# Fitting a minibinder to an AsmA-like domain

A phenylalanine projects from one of the target's strands, offering its aromatic ring to a binder. The target is an AsmA-like C-terminal domain-containing protein from the Terrabacteria group, and the binder has 93 residues. Every structure and outcome here comes from computation, not measurement.

Target sequence: MKAAKNTSLSLPSPSRWGISTDLAGRPLVRGVLTIESISDNLVLGTANFRGIPIPISGFWDENMKRIDFDTPYATFSGHLKIFDDASIRIRHLLLSGRFLMKPPSLQAGESGNWIASSNVPLTGPAMNTGDLPPVGAFLTSDLLLNNPF

Starting binder: HRRRRRRVDREFIRRFRERFRAFLREMLGFDDDFDVVVRIVADGDGGLDRLEVRFSGILPFQIIRAIIDFLRANFPNFSDDDFEEKESRFVFR

Predicted structure:
Amino acid sequence: MKAAKNTSLSLPSPSRWGISTDLAGRPLVRGVLTIESISDNLVLGTANFRGIPIPISGFWDENMKRIDFDTPYATFSGHLKIFDDASIRIRHLLLSGRFLMKPPSLQAGESGNWIASSNVPLTGPAMNTGDLPPVGAFLTSDLLLNNPF
Amino acid sequence: HRRRRRRVDREFIRRFRERFRAFLREMLGFDDDFDVVVRIVADGDGGLDRLEVRFSGILPFQIIRAIIDFLRANFPNFSDDDFEEKESRFVFR
């Protein structure tokens, strides 16, 4: 069995996150962020805000607990926080930070806040299965805008 | 709709409140004097009917989402359809 490092204070991969964004304090979009791999600090995955997944790529800095990733129309930068909930054996994970819209977006130069959350098991193998409820009983139907990113 | 509800365990609730305060402080940066009220409502059979959480102020949307995600992990039997937000209060059923 592969050793599960769920006591490790690192960004899990693969992992699935409920992501929310705002602009000028108003909610912009909600979606699902999927980190598919982290290899030599290279982050690859997808974001899905309106039913069409878009590619993301970026960089994970283990020492700073910082992720930076790009979508076609934005850059995202965030910091990982981890809270271990031993009574229910769940690790709560939070990424939060700022995003910046970039060309060719009509909103290029605008920025806002984002947050993503995920829950993973504290023990056992790396949990990429359905042993826990899916991250975020997040509903993709709570769309405010088309995929702006 | 009314599903079977798990019995309210006083020790679980006490530990939940401790964990929730720790989560708010460590993950979300709340200080120790931020007012959060958690009310747990039992049905007539002593099962958990709903959870009410009230905050003393207006929270940014992203903070609200993080709190909701924590609560769903602690109460996985509550559905998305049972969540209500009115003013500074959240109700899970």

That phenylalanine is target F83. Around it lie A22, F23, E26 and M27 of the binder's first helix and F70 of its second. All changes below are to the binder.

## R65→Y and F70→K

What happens if the second helix takes R65→Y and F70→K?

Prediction: A large loss is expected. Binder R65 sat near the similarly charged target R30, while F70 lay against target F83 and H92. The variant has no reliable pose; losing that aromatic packing may be why, though neither change is tested alone.

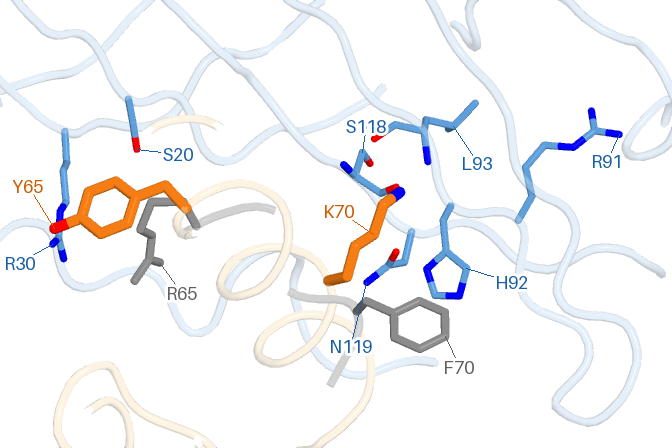
R65→Y and F70→K overlaid on the earlier pose, with old side chains gray, new ones orange and target residues, including R30 and H92, blue. Dashes in these pictures mark polar contacts in a single prediction; some don't hold up in repeat predictions, and the text doesn't count them.

## Q62→R and R72→E

Do Q62→R and R72→E, both in the second helix, help or hurt?

Prediction: They are expected to help, and both are kept. Like the glutamine, binder R62 touches target N113 and I115, but it also reaches S20 and forms a salt bridge with D22, a plausible source of the gain. Neither residue at binder position 72 makes lasting contact.

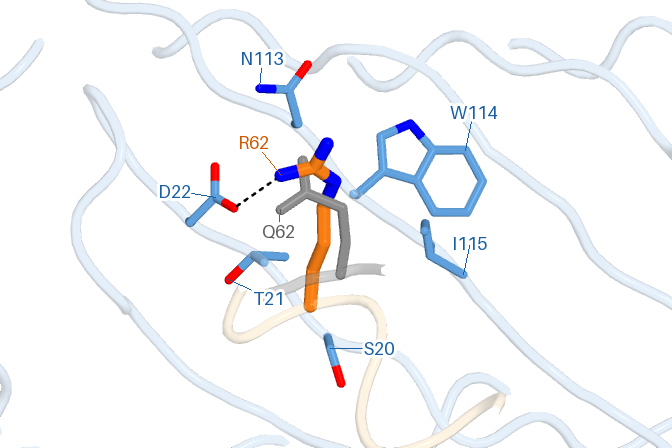
Q62→R beside target S20, D22, N113 and I115.

## F12→M and M27→F

How does the first helix take F12→M with M27→F?

Prediction: This is a large predicted loss. Binder F12 only grazed target I88, whereas M27 nestled among target K81, I82, F83, L93 and L94. No dependable pose emerges, perhaps because a rigid ring cannot fit where flexible methionine does.

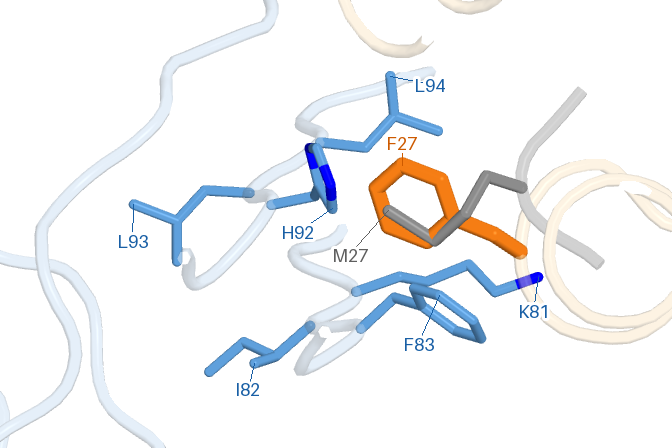
M27→F near target K81, I82, F83 and L94.

## F61→Q and A73→Q

What do the glutamines of F61→Q and A73→Q do for the second helix?

Prediction: They are expected to hurt badly. Binder position 61 trades target P27 and R30 for L28, while Q73 rests on target H92 and N119, which alanine only brushed. The binder shifts and loses hydrogen bonds to target K81 and N119, so the damage may extend beyond the changed positions.

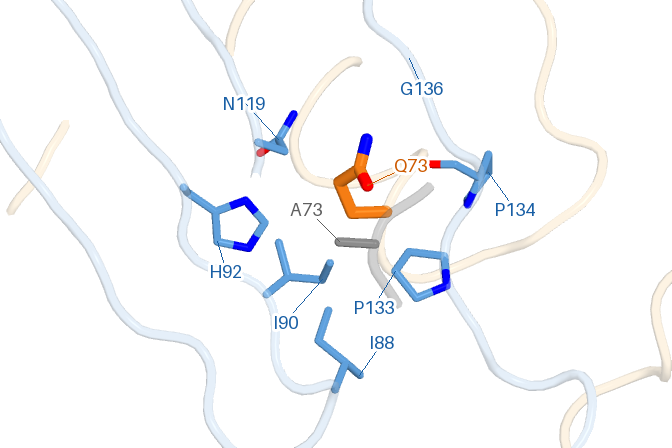
A73→Q near target I88, I90, H92 and N119.

## R19→P, F23→W and R65→E

Where do R19→P, F23→W and R65→E lead?

Prediction: A large predicted loss follows, with no trustworthy pose. Binder R19 had bonded to target D85 and S87, F23 had touched target F83 and H92, and R65 had touched target G18. Proline may disrupt the first helix, and tryptophan may crowd it.

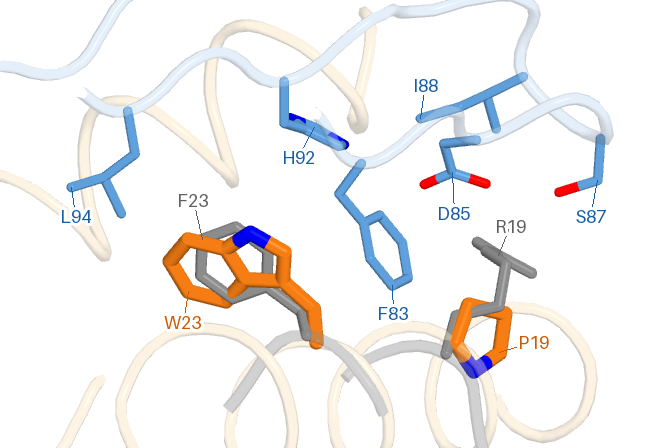
R19→P and F23→W overlaid on the earlier pose, near target F83, D85 and H92.

## I64→Q, I68→L and F70→K

What about I64→Q, I68→L and F70→K along the second helix?

Prediction: Together they are expected to hurt severely, and the variant cannot be placed reliably. Binder I64 and I68 had little or no target contact, unlike F70 against target F83 and H92. Both variants with K70 fare alike, which suggests that the ring matters.

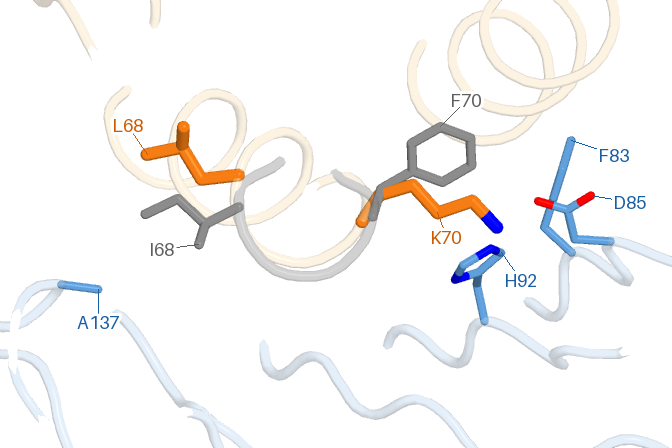
F70→K and I68→L overlaid on the earlier pose, with target F83, D85 and H92.

## F61→E, R65→Y and N74→Y

How does the second helix fare with F61→E, R65→Y and N74→Y?

Prediction: A predicted gain makes this the best design so far. Target R30, formerly against binder F61, now has a salt bridge to E61 and a hydrogen bond to Y65. Adding an acid and removing an arginine probably suits its positive charge. Binder Y74 also rests on target D85 and I88, which asparagine scarcely reached, and hydrogen-bonds to D85. The three changes share the credit.

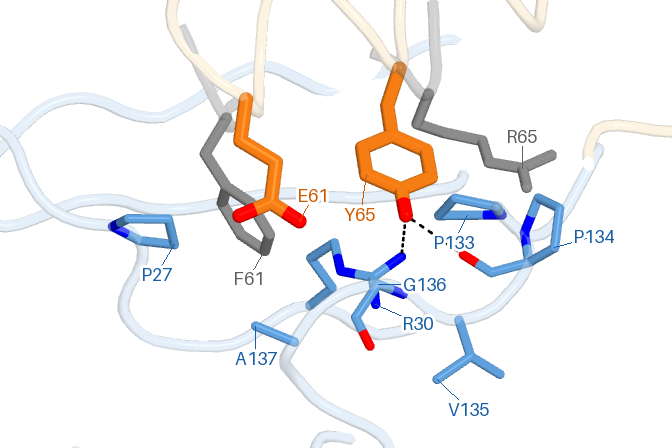
R65→Y and F61→E near target P27 and R30.

## L71→I and F83→L

What comes of L71→I in the second helix and F83→L in a binder loop?

Prediction: The pair is expected to help and is carried forward. Neither position holds a target contact before or after, so the contacts leave this gain unexplained.

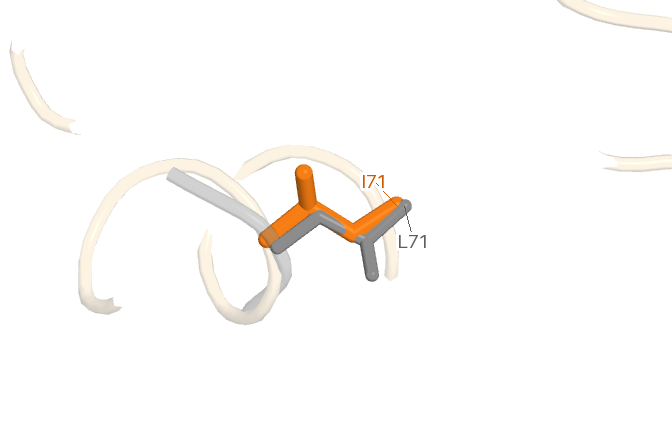
L71→I, with no target residue near enough to draw.

## R19→W and Y65→E

Does pairing R19→W with Y65→E make a difference?

Prediction: It brings a large predicted loss. Binder E65 adds a salt bridge to target R30, but W19, though touching target F83 and D85, lacks arginine's bonds to D85 and the D84 backbone. The pose moves, and binder R15 loses its own bridge to D85. The new charge pair apparently cannot compensate.

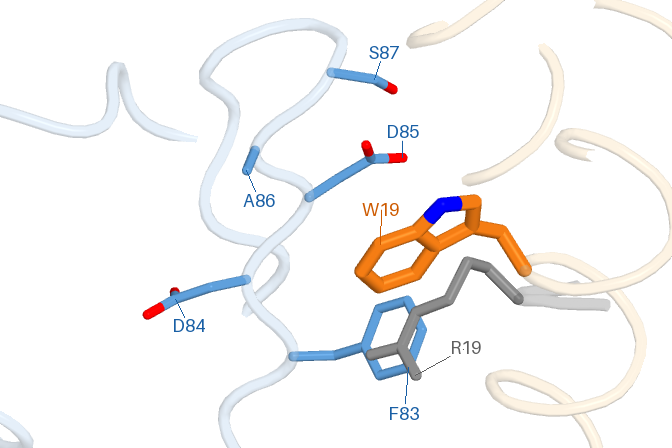
R19→W beside target F83, D84 and D85.

## R15→N and I63→L

What follows from R15→N and I63→L, one in each helix?

Prediction: Little change is expected, and neither is adopted. Binder N15 retains arginine's hydrogen bond to target S87 without the salt bridge to D85, suggesting that this bridge is dispensable. Binder position 63 only skims target I115 either way.

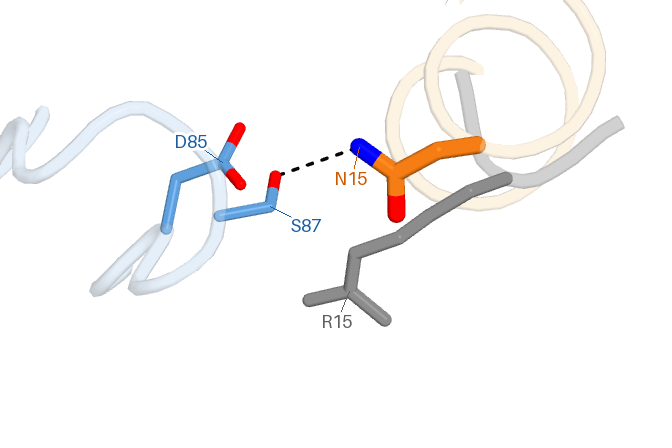
R15→N beside target D85 and S87.

## R19→Q and Y65→D

How do R19→Q and Y65→D compare with the best design so far?

Prediction: They come out about level and are not kept. Binder Q19 stays on target F83 and hydrogen-bonds to D85 in place of the salt bridge. Binder D65 pairs its charge with target R30, where tyrosine had packed. These smaller polar residues may preserve enough of both patches.

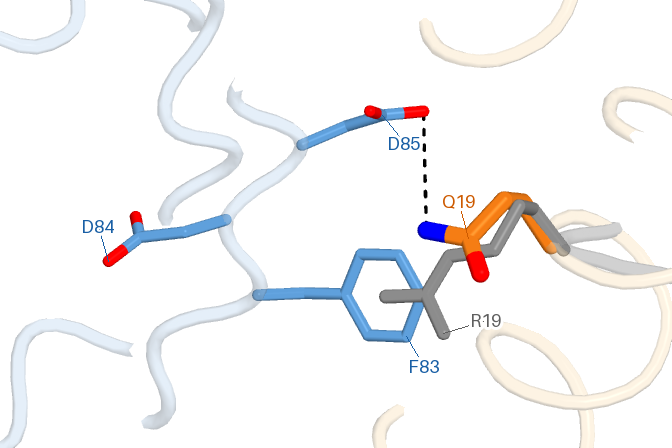
R19→Q beside target F83, D84 and D85.

## F23→Y, R62→T and Y74→D

Which way do F23→Y, R62→T and Y74→D move the design?

Prediction: Toward a predicted loss. Binder Y23 still meets target F83, but T62 lacks the salt bridge to target D22. Binder D74 puts a negative charge beside target D85, where tyrosine offered a hydrogen bond, and binder R15 lets go of target D85 and S87. Repulsion between the acids plausibly contributes.

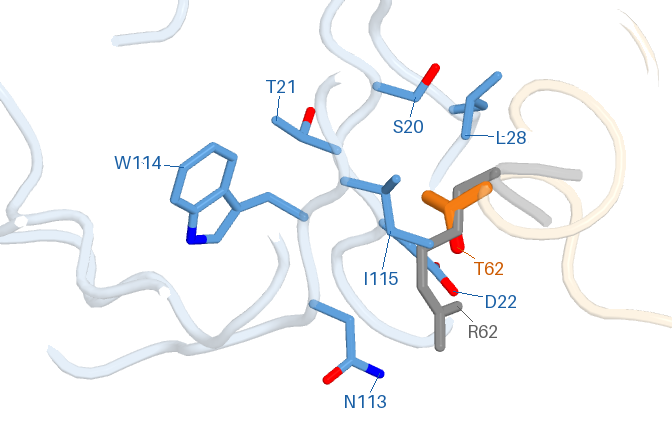
R62→T among target S20, T21, D22 and I115.

## F23→Q, E72→Q and Y74→W

What is the effect of F23→Q, E72→Q and Y74→W?

Prediction: The variant is expected to suffer a large loss. Binder Q23 keeps target F83 but loses L94, W74 preserves tyrosine's contacts with target D85 and I88, and binder position 72 remains uninvolved. The pose shifts and binder R15 disengages, possibly because polar glutamine seats the first helix poorly on a hydrophobic patch.

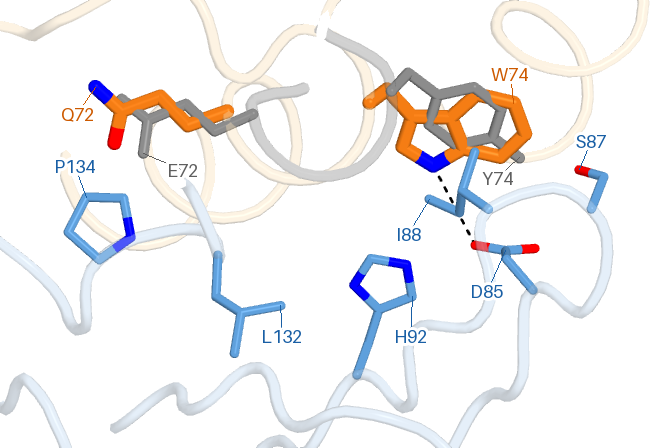
Y74→W and E72→Q, with target D85, S87 and I88.

## I40→V and R62→L

What if I40→V, in a binder strand, accompanies R62→L?

Prediction: The result is a predicted gain, and both changes stay. Binder L62 gives up the salt bridge to target D22, keeps S20, N113, W114 and I115, and adds T21 and L28. A compact nonpolar side chain may fit here better than a long charged one. Binder position 40 makes no lasting target contact, though it could act through the fold.

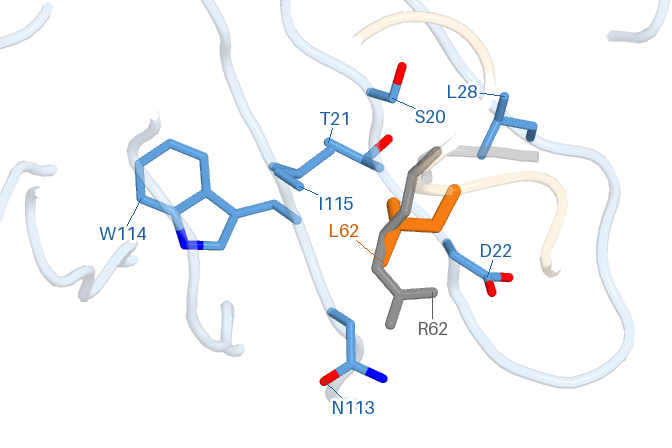
R62→L among target S20, T21, L28, W114 and I115.

## F20→L and L62→R

How does F20→L, in the first helix, combine with L62→R?

Prediction: The combination is expected to hurt. Binder R62 regains its bridge to target D22 but loses T21 and L28, while binder position 20 stays out of steady contact. This again suggests a preference for leucine at 62, although F20→L could contribute.

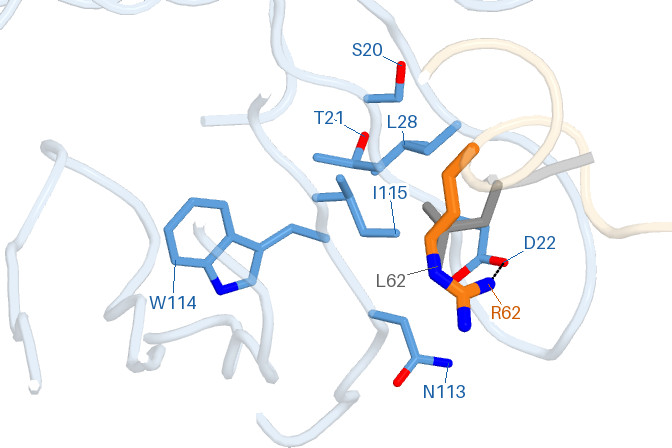
L62→R among target T21, D22, L28 and I115.

## What this target wants

The best design overall is the variant that introduces I40→V and R62→L, a large predicted gain over the start. It also carries F61→E, R65→Y, L71→I, R72→E, N74→Y and F83→L.

Final binder: HRRRRRRVDREFIRRFRERFRAFLREMLGFDDDFDVVVRVVADGDGGLDRLEVRFSGILPELIIYAIIDFIEAYFPNFSDDDLEEKESRFVFR

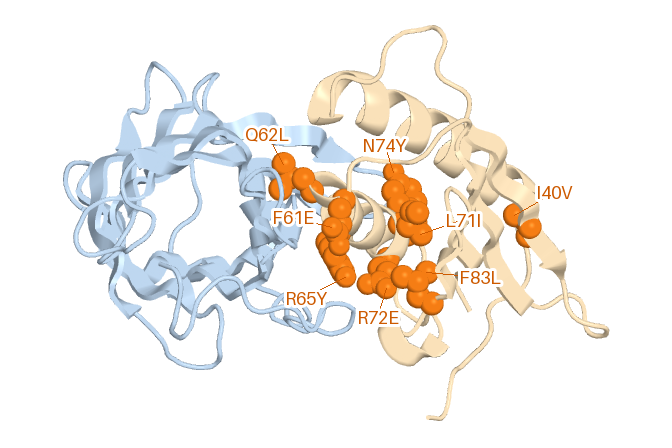
The final complex, with the target pale blue, the binder pale orange and side chains that differ from the start as orange spheres.

The predictions favor a hydrophobic collar around target F83, built from binder F23, M27 and F70 and flanked by A22 and E26. Near target D85 and S87, they favor hydrogen-bond donors such as binder R15, R19 and Y74, with amides apparently tolerated at 15 and 19. Around target R30 they favor binder E61 with Y65, and against target L28 and I115, leucine at 62. Binder D69 adds hydrogen bonds to target S117 and N119, but is never varied.

Because changes come in groups, the warnings are inferences too. The predictions disfavor binders with lysine at 70, a ring at 27, a replacement for F23, proline or tryptophan at 19, glutamines at both 61 and 73, or an acid at 74 facing target D85.